The target is CheW from Gluconobacter, a coupling protein of bacterial chemotaxis, and the binder is a nanobody. Every structure and outcome here is computed, and none has been checked by experiment.

Target sequence: MSQILIFSSNNQEYSIDIRCVKEIRNWINSTPVPDSSEFLEGIINIRGSVIPLIDFSKKINASGMKHEKKAIIVVEGNNKIISFSVEDVLEILDFEQENLKDFSNLNLNENCSFFEGIINLENRNIFKIDESLFIKDCIHGD

Starting nanobody: DVQLVESGGGLVQPGGSLRLSCAASESPHVMLRMAWYRQGPGEQRELVAVIRFAGGANYADSVKGRFTISRDNAKNMVYLLMSNLRPEDTAVYYCNRYKGGPWGQGTQVTVSS

This is the structural model for those sequences.
């Protein structure tokens, strides 16, 4: 039994292991970085540490025309700390691994290297993120 | 251990207003989706209002247009502004995680003619 943090972006729910979450805060403006990747929103200062801020919607290649970023999730893994902006943070739930279904079982052709699969709970479809792959992909790209 | 503490209740005349406060110690996961509930004499506890981390809110039909739930995430505070109070709003009001527990002591609101 594991605990996951559920958040939303572009009318879809996503989740990440709560153990990697260091902080959840309201969205703040970042300092833009010239000539950076399109999903890097900028850098922010959290308690003296300079941390990249990733636009989650852009990172997952969601073609949102309108973008209400209201929250920031700070995560640590692979000896790195990053943050990403999302539309809202919803709840923490327990889940069991048997409720996680990979994309093969659902016949989906998603080009999402850092998703473990989909959790179906209470008629909700929640994408489960592999935090290690996500952090690695955000830092060094593809 | 995170404790939620309700305050701001009191005795008020019909048509009056009160602002309830809910404070939490420092844990962001306690203050994600938060709610106010109330329990009147001899009644079951009922949901009054819910607020999401980003501020979206929903209300029970009985309080729509009269009550406003709000939050200050930097201070780990949730509020309930109650306006145009009626005798049927008399209850102990509780703050908690949406569909969470355990419950605190609550704060008594009494609307008396």
């Amino acid at each position: 039994m594991s605990q996951i943090l559920i958040f939303s972006s572009n009318n879809q729910e996503y989740s990440i292991d709560i153990r990697c979450v260091k902080e959840i805060r309201n969205w703040i403006n970042s300092t833009p970085v010239p000539d950076s990747s399109e999903f890097l929103e900028g850098i922010i200062n959290i308690r003296g540490s300079v941390i990249p801020l990733i636009d989650f919607s852009k990172k997952i290649n969601a073609s949102g025309m309108k973008h209400e970023k209201k929250a920031i999730i700070v995560v640590e893994g692979n000896n790195k700390i990053i943050s990403f902006s999302v539309e809202d943070v919803l709840e923490i739930l327990d889940f069991e691994q048997e409720n996680l279904k990979d994309f093969s079982n659902l016949n989906l052709n998603e080009n999402c290297s850092f998703f473990e699969g989909i959790i179906n709970l209470e008629n909700r479809n929640i994408f489960k993120i592999d935090e290690s792959l996500f952090i690695k992909d955000c830092i060094h790209g593809d | 251990d995170v404790q939620l503490v309700e305050s701001g209740g009191g005795l008020v005349q019909p048509g009056g207003s009160l602002r309830l406060s809910c404070a939490a110690s420092e844990s962001p996961h306690v203050m994600l989706r938060m709610a106010w509930y109330r329990q009147g004499p001899g009644e079951q506890r009922e949901l009054v209002a819910v607020i999401r981390f980003a501020g979206g809110a929903n209300y029970a039909d009985s309080v729509k247009g009269r009550f406003t739930i709000s939050r200050d995430n930097a201070k780990n505070m949730v509020y309930l502004l109650m306006s145009n109070l009626r005798p049927e709003d008399t209850a102990v009001y509780y703050c908690n995680r949406y569909k969470g527990g355990p419950w605190g002591q609550g704060t008594q609101v009494t609307v008396s003619s």

The site is mostly β-strand, including target residues K22 to N26 and E87 to I92, and mixes hydrophobic side chains (I24, V89, I92) with acidic ones (D88, E91). Numbering is sequential along each chain rather than by an antibody scheme. Edits are always in the nanobody, and each variant is compared with the baseline, the best design so far.

Does P28M improve or worsen binding to the target?

Prediction: It worsens it. P28, in CDR1, only grazes target I24, and with methionine the binder has no reliable pose. So little contact hardly explains the loss, but proline's rigid ring may help shape the loop.

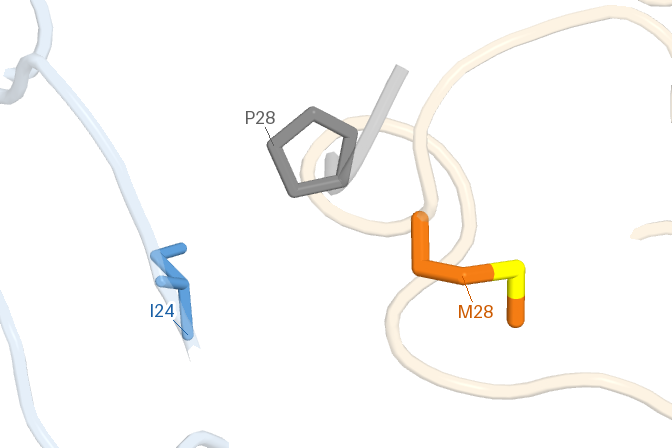
P28M beside target I24, with the old side chain gray, the new one orange and target residues blue. Throughout, dashed lines are the polar contacts of just the one model drawn; the description keeps to bonds found in a majority of the models.

How does affinity change with P28L?

Prediction: It falls. Leucine could in principle pack against target I24, yet no dependable complex emerges. Like methionine, it gives up proline's restraint on the backbone.

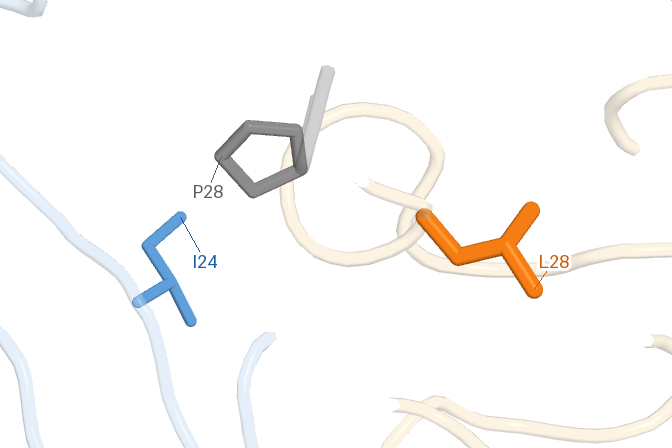
P28L near target I24, with the variant laid onto the earlier design's pose.

Is the L32I variant a better binder than the baseline?

Prediction: No, it is a poorer one. L32, in CDR1, packs against target V89, E91 and I92, whereas isoleucine leaves the placement uncertain. The two are equal in size and similarly hydrophobic, so shape probably matters here.

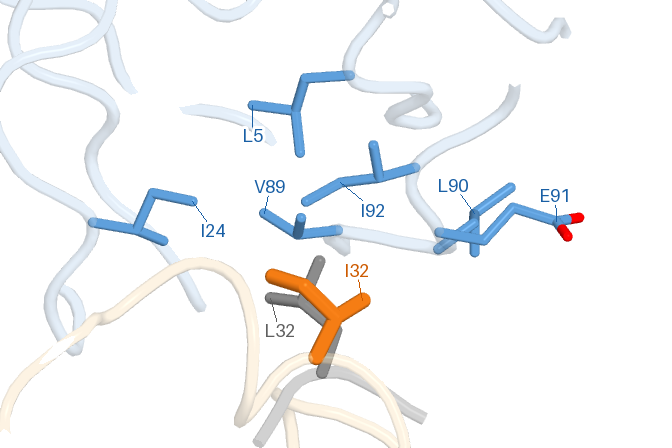
L32I among target I24, V89, E91 and I92.

Would R33K+A54H hurt how the binder sticks?

Prediction: Yes, badly. R33, in CDR1, forms a salt bridge with target E91. A54, in CDR2, sits against target K70 and D88 and hydrogen-bonds to D88 through its backbone. The variant has no settled pose. Lysine keeps the charge with less reach and histidine adds bulk, but their effects cannot be separated.

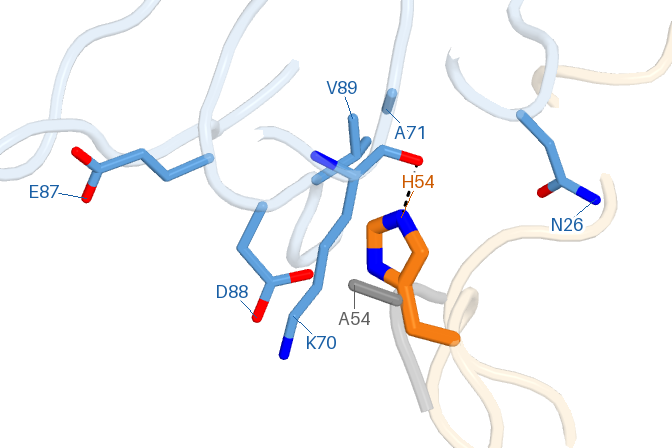
The A54H edit of this pair, near target K70, E87 and D88.

Is R33M+A54Y likely to strengthen binding?

Prediction: No, it probably weakens it greatly. Methionine cannot form the salt bridge to target E91, and tyrosine puts a large ring where alanine meets target K70 and D88. Either or both could explain why the model cannot place this variant.

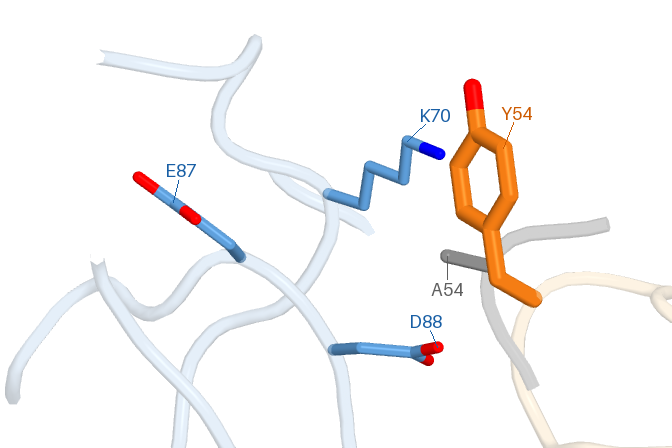
The A54Y edit of this pair, near target K70, E87 and D88.

If the baseline acquires L32M, which way does binding move?

Prediction: Steeply downward. Leucine's packing on target V89, E91 and I92 gives way to an uncertain pose. Methionine is hydrophobic too, but its long, flexible chain may suit this spot poorly.

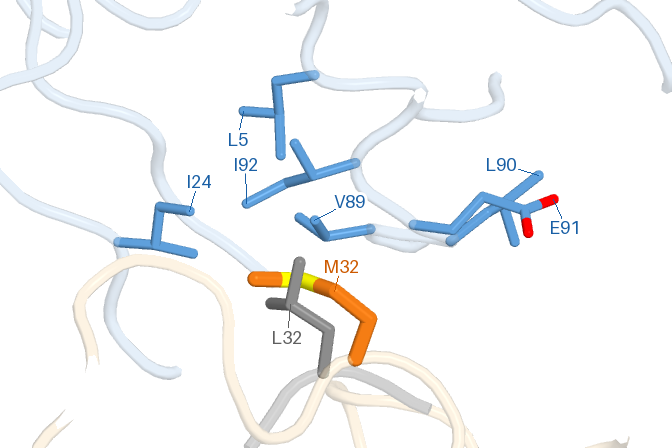
L32M among target I24, V89, E91 and I92.

Can you tell whether L32A improves or worsens binding?

Prediction: It worsens it, and no credible pose is found. Alanine's lone methyl group probably covers too little of the surface that leucine reaches on target V89, E91 and I92.

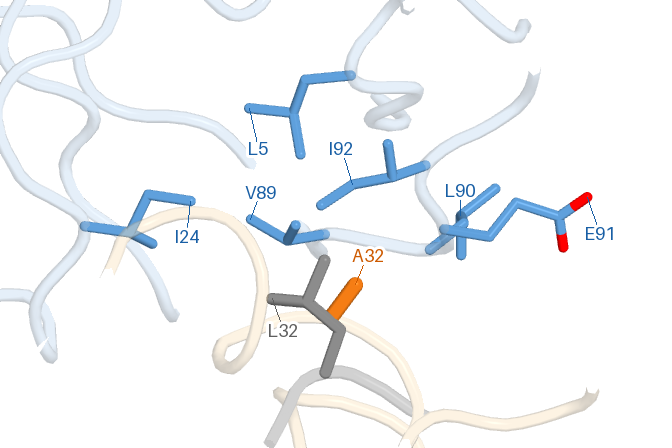
L32A with target V89, L90, E91 and I92.

What happens to affinity with R33L?

Prediction: It drops. Leucine removes arginine's proximity to the like charge of target R124, but also the salt bridge to target E91, and the pose becomes unreliable. This single edit suggests that the attraction outweighs the repulsion.

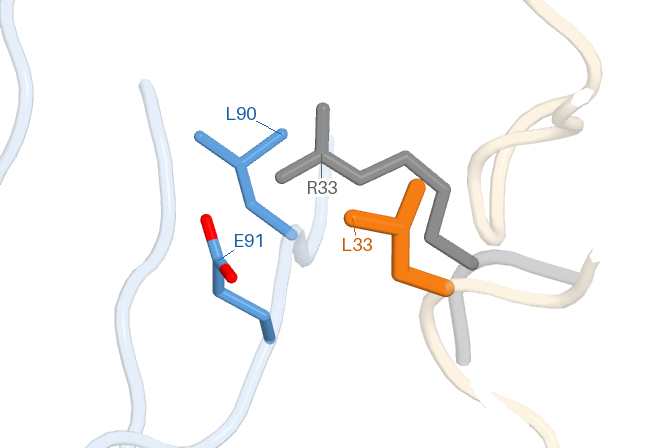
R33L beside target L90 and E91.

Does the P28F variant bind better than the baseline?

Prediction: No, far more poorly. An aromatic ring replaces proline's light touch on target I24, and no convincing complex forms. As with methionine and leucine, lost loop rigidity or added bulk may be responsible.

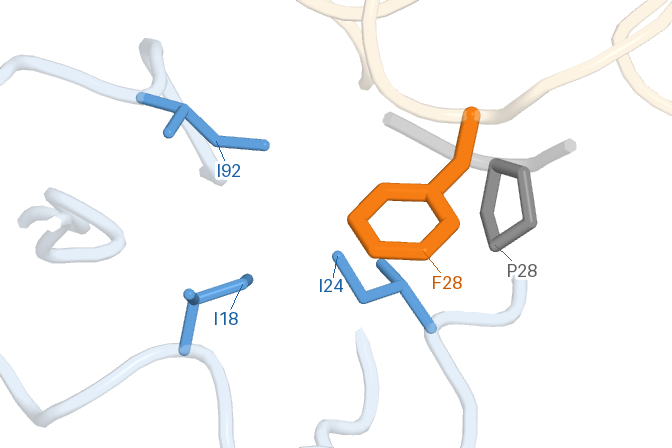
P28F near target I18, I24 and I92.

Would P28L+H29K harm binding?

Prediction: Yes, severely. H29, in CDR1, rests on target I92, and the double variant has no trustworthy pose. It fares worse than P28L alone, hinting that charged lysine is a poor substitute beside that hydrophobic residue.

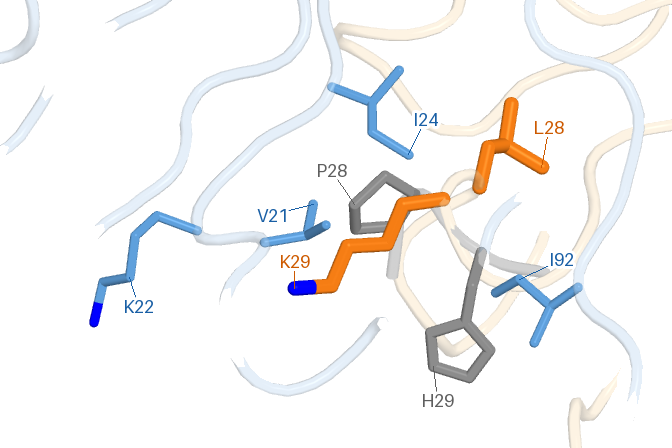
P28L+H29K near target V21, K22, I24 and I92.

Is L32H likely to tighten binding?

Prediction: No, it probably loosens it a great deal. The model cannot dock this variant with any certainty. A polar ring seems ill suited to the place where leucine meets target V89 and I92.

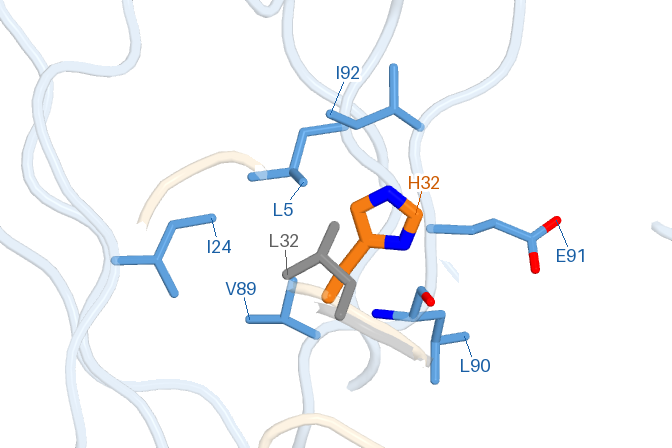
L32H among target I24, V89, E91 and I92.

Supposing the baseline gains R52G, where does binding go?

Prediction: Upward. R52, in CDR2, packs against target D88, while glycine only brushes D88 and V89. The gains lie nearby: binder R33 now packs on target L90 and shares a backbone-to-backbone hydrogen bond with it, and the backbone of binder F53 hydrogen-bonds to target D88. Removing arginine may let the loops settle closer to this strand. R52G joins the baseline.

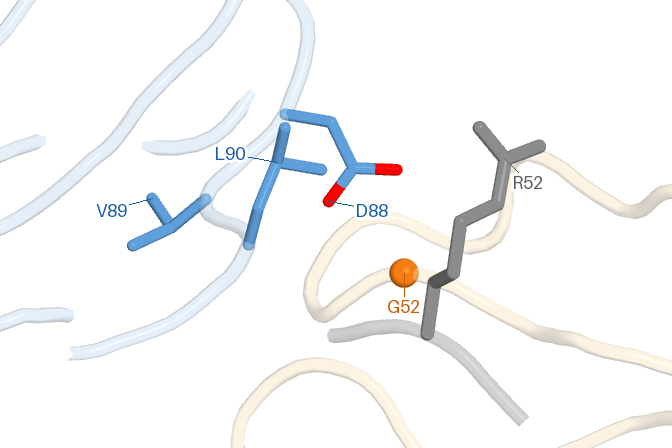
R52G beside target D88, V89 and L90.

Does A54L improve or worsen binding?

Prediction: It worsens it sharply. Alanine fits against target K70 and D88, with its backbone bonded to D88, but leucine yields no stable placement. The larger side chain may not fit the way this baseline sits.

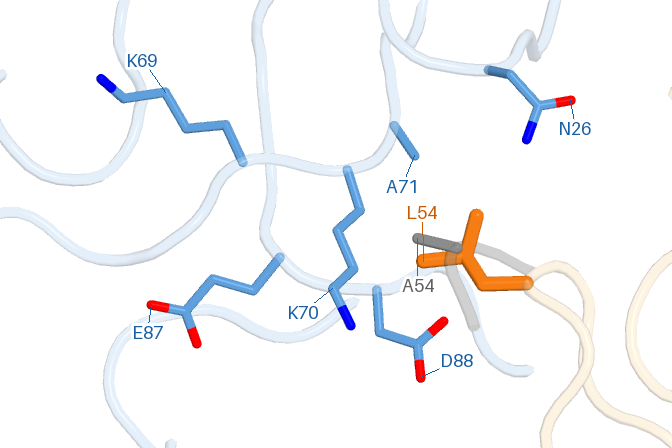
A54L near target N26, K70, E87 and D88.

How does affinity respond to L32P+A54L?

Prediction: It rises, and the pose shifts. Compared with leucine, P32 keeps target E91 and I92 but trades V89 and L90 for L5 and I24. L54 packs on target K70 and D88 without alanine's backbone hydrogen bond. Binder R97, in CDR3, gains contact with target I92. Binder R33 stops packing on target L90 and leaves the vicinity of target R124, and F53 loses its backbone bond to target D88.

Since A54L alone does badly on the same baseline, proline may reshape CDR1 and reseat the binder so that leucine fits. L32P is untested alone, and both edits are carried forward.

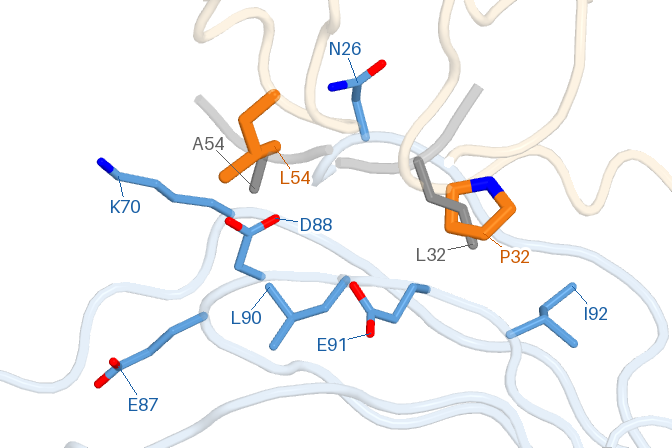
L32P+A54L with target K70, D88, E91 and I92.

Is the F53A variant a stronger binder than the baseline?

Prediction: No, a much weaker one. F53, in CDR2, spans target I24, R25, N26, A71 and V89. Alanine cannot fill that space and leaves the pose in doubt, suggesting that the ring is an anchor.

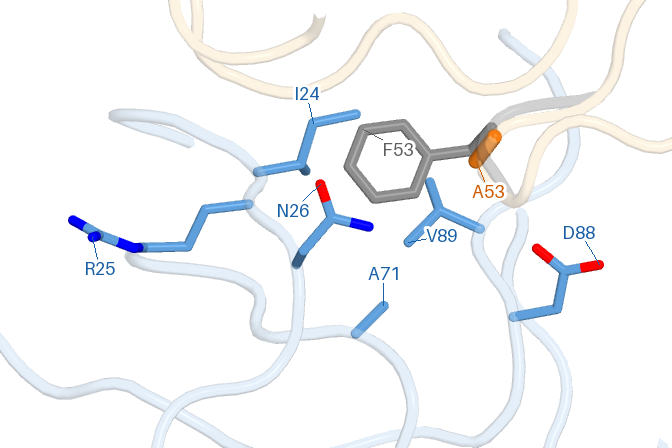
F53A near target I24, R25, A71 and V89, with the variant laid onto the earlier design's pose.

Would G52E hurt binding?

Prediction: No, it should help. Neither glycine nor glutamate holds a steady contact with the target in this pose, so contacts do not explain the gain. An indirect effect on CDR2 is possible. G52E is kept.

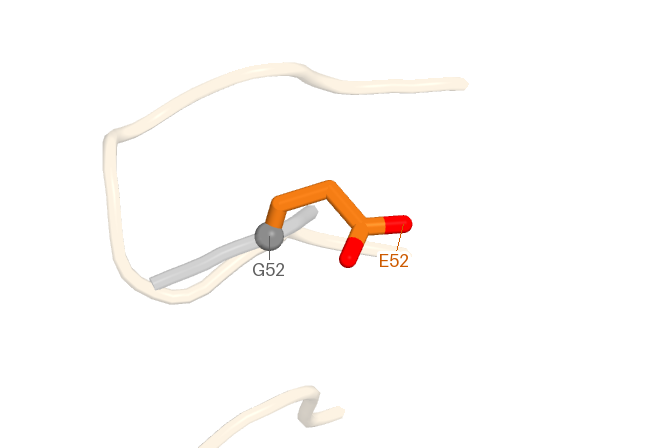
G52E, with no target residue close enough to be drawn.

The best design overall carries L32P+R52E+A54L relative to the start. It is predicted to bind far better, with a confidently modelled interface.

Final nanobody: DVQLVESGGGLVQPGGSLRLSCAASESPHVMPRMAWYRQGPGEQRELVAVIEFLGGANYADSVKGRFTISRDNAKNMVYLLMSNLRPEDTAVYYCNRYKGGPWGQGTQVTVSS

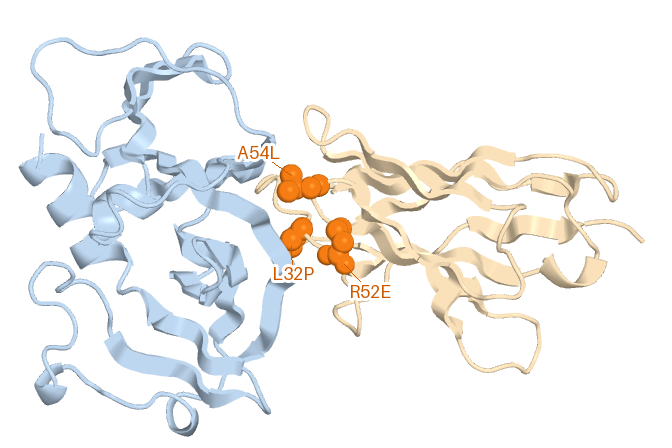
The whole final complex, with the target pale blue, the binder pale orange and the side chains that differ from the start as orange spheres.

For this target, the predictions favor nonpolar packing flanked by a few polar links. Binder position 53 calls for a large side chain such as phenylalanine against target I24, R25, A71 and V89. Position 33 favors arginine, which forms a salt bridge with target E91 and a backbone hydrogen bond with L90. Proline at 32, on target L5, I24, E91 and I92, works together with leucine at 54, on target K70 and D88. Though never edited, binder V30 covers target I18, V21 and I24, framework N73 hydrogen-bonds to target N26, and R97 packs on target I92.

At binder position 52, the predictions prefer glycine to arginine and, in the shifted pose, glutamate to glycine. They disfavor large hydrophobic replacements for P28, isoleucine, methionine, alanine or histidine at 32, leucine at 33, alanine at 53, and enlarging position 54 without the accompanying proline at 32.